Designing a minibinder for a TubC docking domain

A binder for this site on the TubC N-terminal docking domain-containing protein from Marinobacter faced several kinds of chemistry at once. The target presented a strand with backbone groups available for hydrogen bonding, helices bearing greasy and aromatic side chains, and a cluster of acidic residues. Covering such a surface means burying nonpolar atoms without depriving polar groups of partners.

The target sequence was: MSALAYLHEHGLQAESLPGDRIAVWPGEAITPALERWIAEHKPEIVSELRKSAAPAEKKNQNPHAILLKMAEQLQASPAILRALLDSDDMQDIAEGVISRAHLLAYFRQMYTP

The starting minibinder, 87 residues long, was: MSLKELLLSIYKKKGYSKYSKDVIELIENLSKYVRLGNFLEVGDYDDSLDLKTQIKEYKRIIFVKETNPEVRKIYKEIFKEALKELN

Here is the predicted structure of the unmutated complex.
Amino acid sequence: MSALAYLHEHGLQAESLPGDRIAVWPGEAITPALERWIAEHKPEIVSELRKSAAPAEKKNQNPHAILLKMAEQLQASPAILRALLDSDDMQDIAEGVISRAHLLAYFRQMYTP
Amino acid sequence: MSLKELLLSIYKKKGYSKYSKDVIELIENLSKYVRLGNFLEVGDYDDSLDLKTQIKEYKRIIFVKETNPEVRKIYKEIFKEALKELN
């Protein structure tokens, strides 16, 4: 069983980050045992993510389009989500500094019923 | 010069008095393994990366971890000034 398949079996998603790092979510599904397993198998996860990767995060992304898609995913108003971000955040999203995974994690903390 | 030393020097130079314990603790813990919001970042922090790259990594961490808008603003100011000094 591949490392990504193991993560998916436990309800987890993974994304590669710069510097040979990975993001794994949702955090509430990560037990201490899974956390240790992920750290131990990081090279395998990175390798599998590279093999399956779409092109790397690109500069000049449209942050407004990203917000619209996230508003649909969260069943939230785009205006409310936009209000949680300042112009520096919007530029970081556009430049690919802040990933969709980071943005989703932030919104789930800030936007709760 | 380490990222920690750069950020602390800027923090002290700006004279921020509010939230100083929280900011200092976070700066000192930036090189550690971190659980962030609804996801976990896993990886060894590499001090050999250039400081601009390190700042980008910490922008991501602060973006997710810090929800207090006043503290977020302080971090963003510190990161902007650090990038200016590295330029």
């Amino acid at each position: 069983m591949s490392a990504l398949a193991y993560l998916h079996e436990h309800g987890l998603q993974a994304e590669s980050l710069p510097g040979d790092r990975i993001a794994v979510w949702p955090g509430e599904a990560i037990t201490p045992a899974l956390e240790r397993w992920i750290a131990e198998h990081k090279p395998e996860i990175v390798s599998e993510l590279r093999k399956s990767a779409a092109p790397a995060e690109k500069k000049n992304q449209n942050p407004h389009a990203i917000l619209l898609k996230m508003a649909e995913q969260l069943q939230a108003s785009p205006a409310i989500l936009r209000a949680l971000l300042d112009s520096d955040d919007m530029q970081d999203i556009a430049e690919g500094v802040i990933s969709r995974a980071h943005l989703l994690a932030y919104f789930r903390q800030m936007y709760t019923p | 010069m380490s990222l920690k030393e750069l950020l602390l020097s800027i923090y002290k130079k700006k004279g921020y008095s509010k939230y100083s314990k929280d900011v200092i603790e976070l700066i000192e813990n930036l090189s550690k393994y971190v659980r962030l919001g609804n996801f976990l970042e896993v990886g060894d922090y590499d001090d050999s990366l250039d400081l601009k790259t390190q700042i980008k990594e910490y922008k991501r961490i602060i973006f997710v971890k810090e929800t207090n808008p006043e503290v977020r603003k302080i971090y963003k100011e510190i990161f902007k000034e650090a990038l200016k000094e590295l330029n």

All structures and binding outcomes here were computed with a predictive model, and none was measured at the bench. A script chose the mutations and applied them to the running best, initially the starting design.

The first mutant was R60E. Binder R60, in helix 3, lay against target P18, V97 and H102 and hydrogen-bonded to the V97 backbone. The mutant was predicted to bind far worse and was dropped. The model could not place it reliably, perhaps because glutamate is shorter, oppositely charged and unable to donate that hydrogen bond.

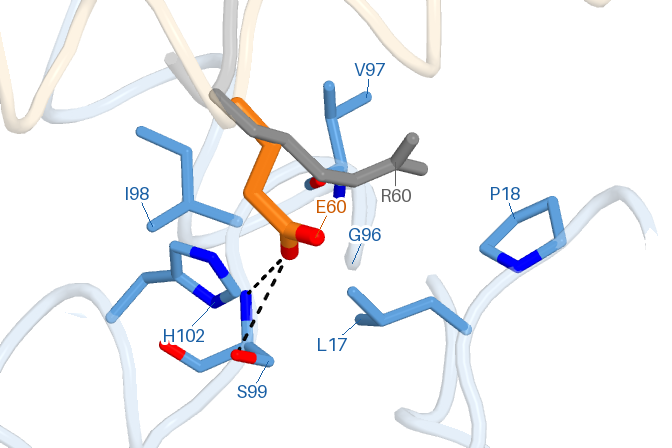
R60E near target P18, V97 and H102, with the old side chain gray, the new one orange and target residues blue. Each close-up shows one of several predicted models, with close polar atoms joined by dashes; a bond that most other predictions lack is treated as absent in the text.

R35K/E41Q changed two charged residues. Binder R35, in a loop, formed a salt bridge with target E35 and a hydrogen bond to the G27 backbone. Binder E41, in the strand, touched target L17, paired with R21 and hydrogen-bonded to H102. By the score the mutant was about level with the start, which remained the running best. K35 only grazed target I30 and E35, while Q41 still touched L17 and hydrogen-bonded to R21. Neither salt bridge seemed essential.

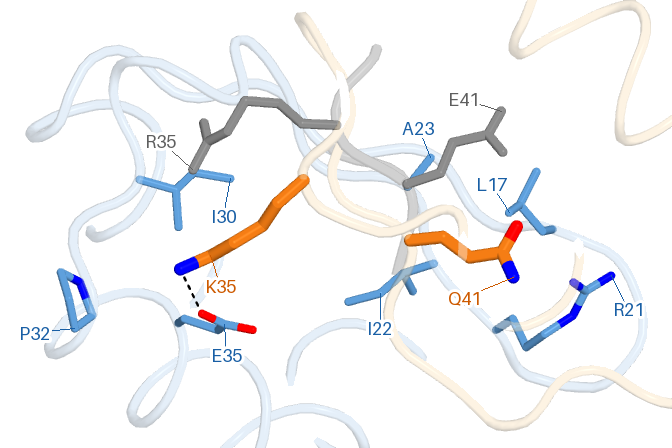
R35K/E41Q beside target L17, R21, I30 and E35.

F63K replaced a helix 3 ring that sat among target L85, D89, I98, H102, L103 and Y106. This mutant was far less likely to bind, by the model, and was discarded. No dependable complex emerged, plausibly because a flexible, charged chain suited this largely nonpolar pocket poorly.

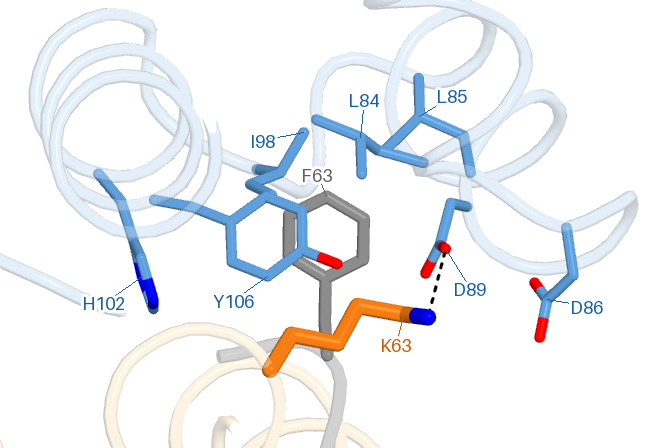
F63K with target L85, D89, I98, H102 and Y106.

R60S/K76Y altered the arginine that reached the target's V97 backbone, along with a helix 4 lysine that paired with target D86 and D89. The combination was inferior by the score and was not kept. Its placement was uncertain. Removing positive charge near an acidic surface may have hurt, but the two effects could not be separated.

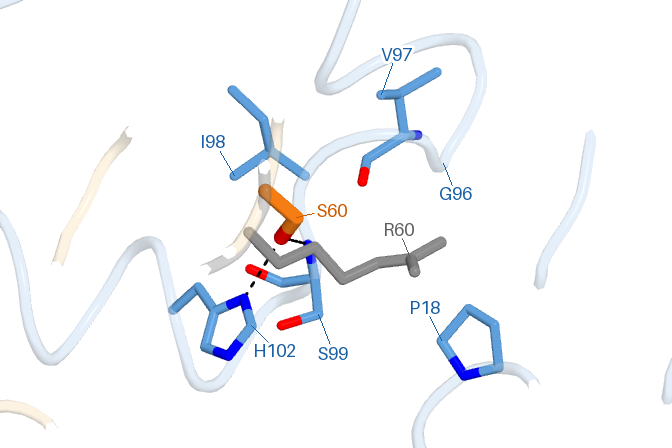
R60S near target P18, V97 and H102.

F63Y added a hydroxyl to the binder ring lodged between target L85, I98, L103 and Y106. Predicted binding was worse, so phenylalanine stayed. The model gave no trustworthy arrangement. The loss was milder than with lysine, suggesting that the pocket favored a ring but lacked room or a partner for the hydroxyl.

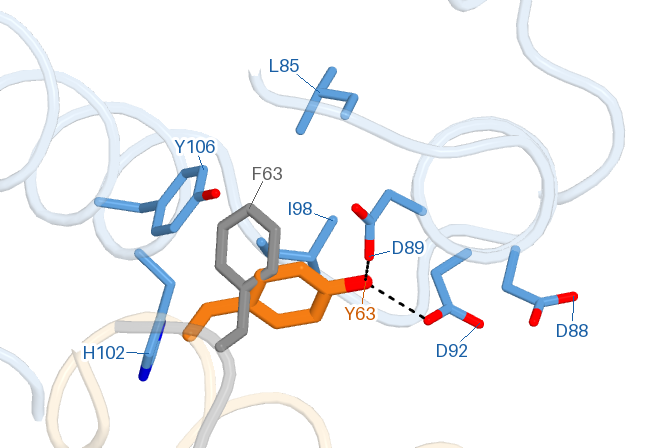
F63Y among target L85, D89, I98 and Y106.

L40A shortened a binder strand residue that touched target I30 and E35 and shared a backbone hydrogen bond with V24. The mutant was about as likely to bind as the start, by the model, and was not adopted. A40 merely brushed target I22, so the leucine's contacts appeared dispensable.

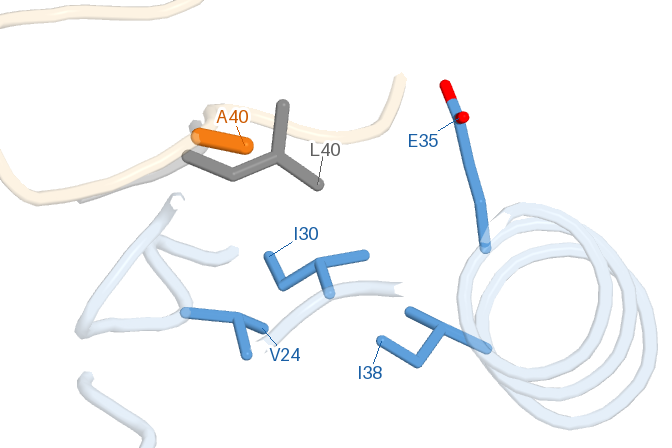
L40A beside target V24, I30, E35 and I38.

F63G removed the binder side chain from the pocket around target I98, L103 and Y106 altogether. By the score it was far inferior, and the start stood. No reliable binding mode was found. Glycine probably left the pocket empty and may also have loosened helix 3.

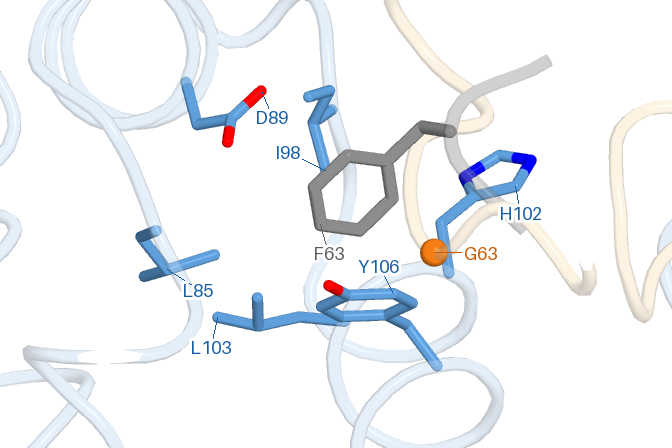
F63G laid onto the earlier design's pose, with target L85, I98, L103 and Y106.

L40F/E57Y introduced two aromatic residues, replacing the strand leucine beside target I30 and E35 and a helix 3 glutamate that paired with target R21. This mutant was predicted to bind better and became the running best. The binder shifted, with Y57 resting on target E15 and L17 and F40 only skimming I22 and A23. Binder R60 gained a salt bridge to target E15, and binder L49 reached target P18, while binder E41 lost its salt bridge and V42 its backbone hydrogen bond. Covering the target strand with a ring may have helped, though neither mutation was tested alone.

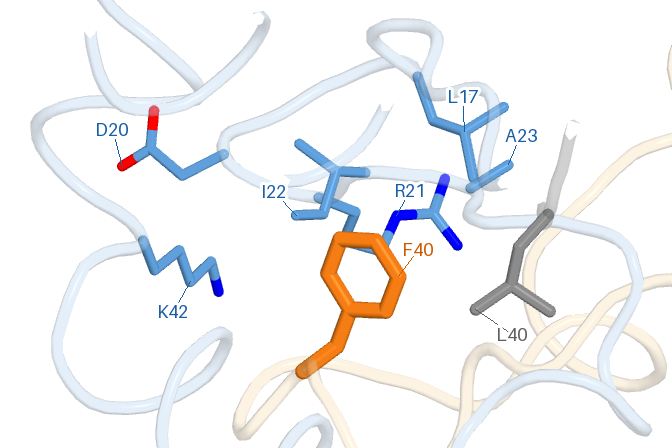
L40F near target R21, I22 and A23, with the old binder laid onto the new pose.

On that background, F40Y/K59F changed the strand ring that skimmed target I22 and A23 and a helix 3 lysine that paired with target D92. The model judged it far less likely to bind, and it was set aside. With no credible complex to inspect, the lost charge pair, the added hydroxyl and the new bulk all remained possible causes.

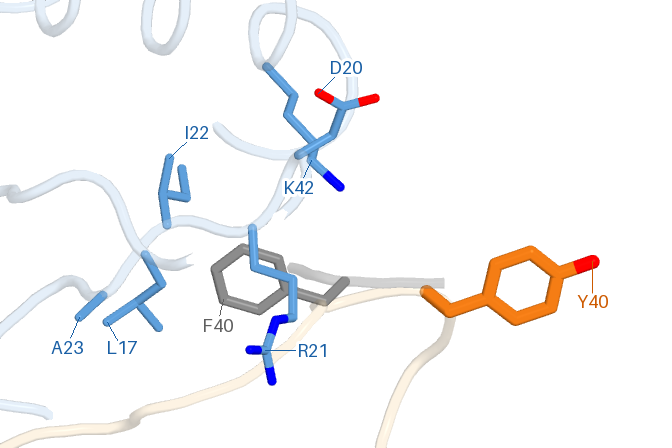
F40Y laid onto the earlier design's pose, near target R21, I22 and A23.

F63I put a branched aliphatic side chain in place of the ring contacting target L85, I98, H102 and Y106. It was far inferior by the score and was rejected. The model again could not settle on a placement. Together with the lysine, tyrosine and glycine results, this suggested that the pocket needed phenylalanine's flat shape as well as its greasiness.

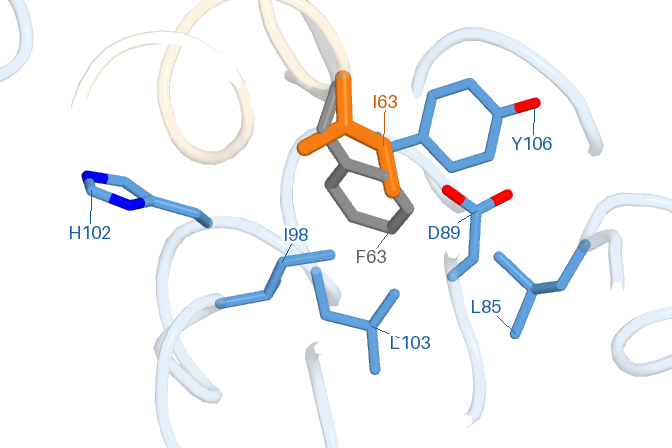
F63I among target L85, I98, H102, L103 and Y106.

E41Y changed a strand glutamate that by then made only glancing contact with target K42. The mutant was more likely to bind, by the model, and was carried forward. The binder moved again, and Y41 lay on target L17 and A23 while hydrogen-bonding to H102. Binder N38 also gained contacts with target P26 and G27. Tyrosine probably suited this mixed patch by offering both a nonpolar face and a polar tip.

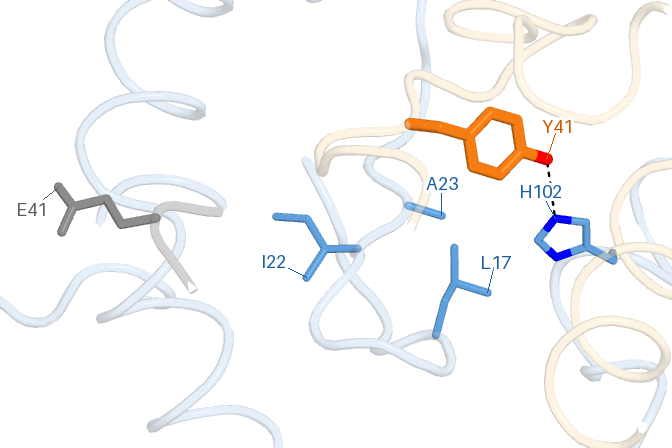
E41Y with target L17, A23 and H102, the old binder laid onto the new pose.

V42E altered the next strand residue, which touched target I22, I38, A39 and K42 and shared a backbone hydrogen bond with I22. It was predicted to bind worse, so valine was retained. In the shifted complex, E42 had no lasting contact and binder R35 lost its links to target G27, I30 and E35. Burying a carboxylate in this mostly greasy patch was probably too costly, despite the nearby target lysine.

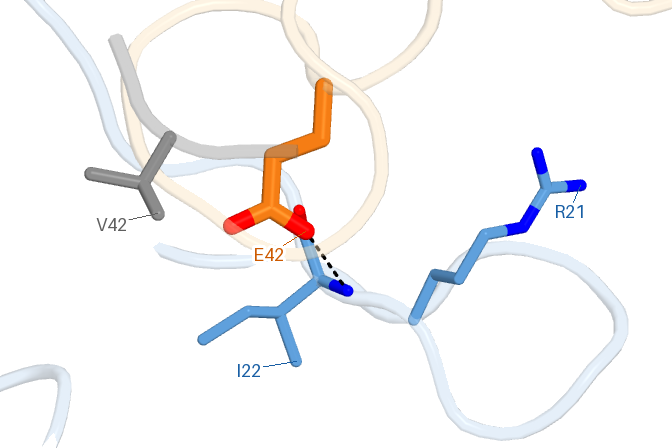
V42E near target R21 and I22, with the old binder laid onto the new pose.

K32P replaced a binder loop lysine that had no consistent contact with the target. Superior by the score, this mutant became the running best. The proline only brushed target R21, and binder R35 lost its hydrogen bonds to the target's G27 and I30 backbone. The contacts did not explain the gain, although proline may have stiffened the loop leading into the strand.

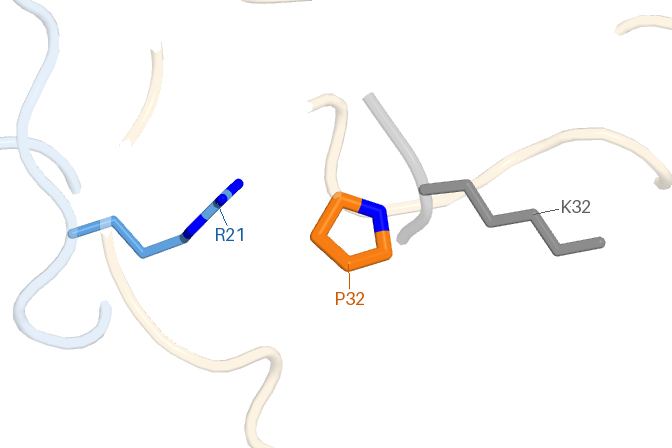
K32P beside target R21.

Y57F removed the hydroxyl from a helix 3 residue that covered target L17, P18 and R21 and hydrogen-bonded to R21. By the model, binding became less likely, and tyrosine stayed. F57 still touched target L17 and R21 but lacked the hydrogen bond and the P18 contact, while binder R72 lost its salt bridge to target D89. The hydroxyl seemed to help hold the ring in position.

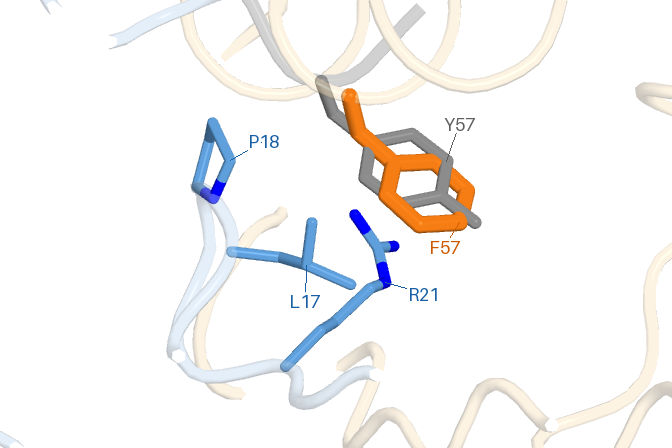
Y57F with target L17, P18 and R21.

T67V exchanged a hydroxyl for a methyl in the loop after helix 3, where threonine touched target M110. The mutant was predicted to bind far worse and was dropped. V67 made no persistent contact, and more distant interactions disappeared, including the hydrogen bond from binder Y57 to target R21. The contacts alone hardly explained so large a loss, but the threonine hydroxyl may have supported the loop's shape.

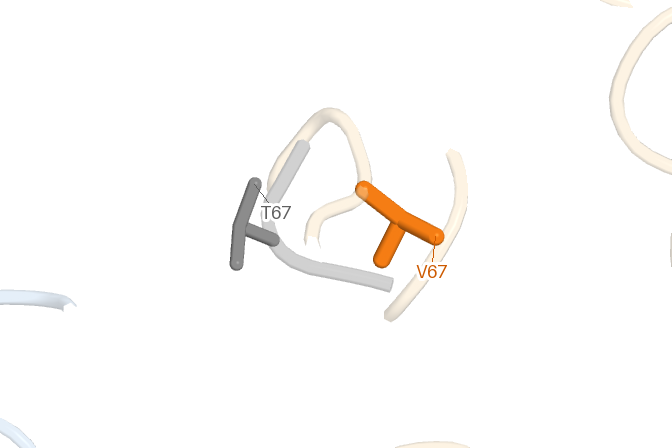
T67V with the old binder laid onto the new pose and no target residue close enough to draw.

F39M/R72H changed a loop ring lying against target W25, A101, H102 and A105, and a helix 4 arginine that paired with target D89 and touched Y106. The score rated it far inferior, leaving the running best unchanged. It could not be positioned with confidence. Loss of the aromatic packing, the salt bridge or both could have been responsible.

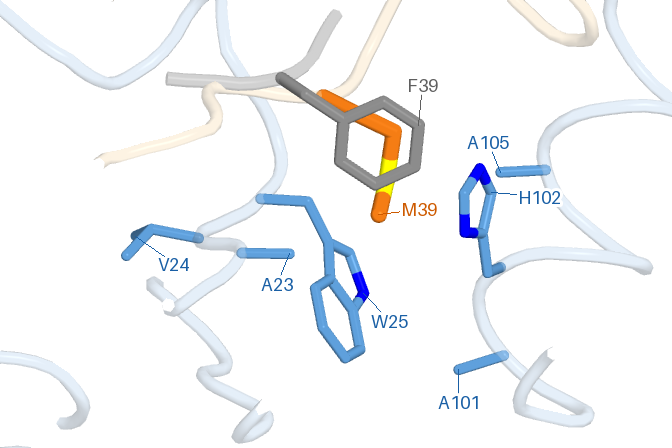
F39M among target W25, A101, H102 and A105.

The best design overall carried K32P/L40F/E41Y/E57Y. It was predicted to bind far better than the start, with a confidently modelled interface.

Its sequence was: MSLKELLLSIYKKKGYSKYSKDVIELIENLSPYVRLGNFFYVGDYDDSLDLKTQIKYYKRIIFVKETNPEVRKIYKEIFKEALKELN

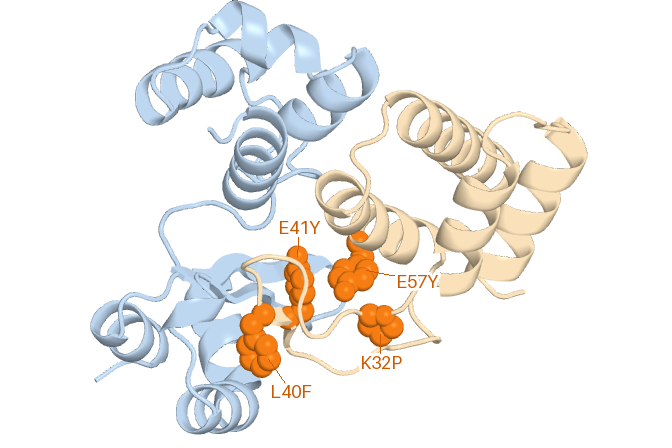
The final complex, with the target pale blue, the binder pale orange and side chains that differ from the start as orange spheres.

For this target, the predictions favored a helix anchored by two binder residues. Position 63 needed phenylalanine in the pocket formed by target L85, I98, H102, L103 and Y106. Position 60 suited arginine, which reached target E15 and the backbone of S16, G96 and V97. Tyrosines at binder 41 and 57 covered target L17 while hydrogen-bonding to H102 and R21, respectively. The binder strand paired with target I22 and V24, favoring nonpolar valine at 42 while appearing more tolerant at 40. In the loops, the model preferred proline at 32 and threonine at 67.

The favored design also kept binder F39 against target W25, and binder K59, R72, K76 and K80 opposite the acidic target residues D86, D88, D89 and D92, although none of these was tested alone. The predictions argued against charge at binder 42 or 63, an acid at 60, any of the tested reshapings of the ring at 63, and removal of the hydroxyl at 57 or 67.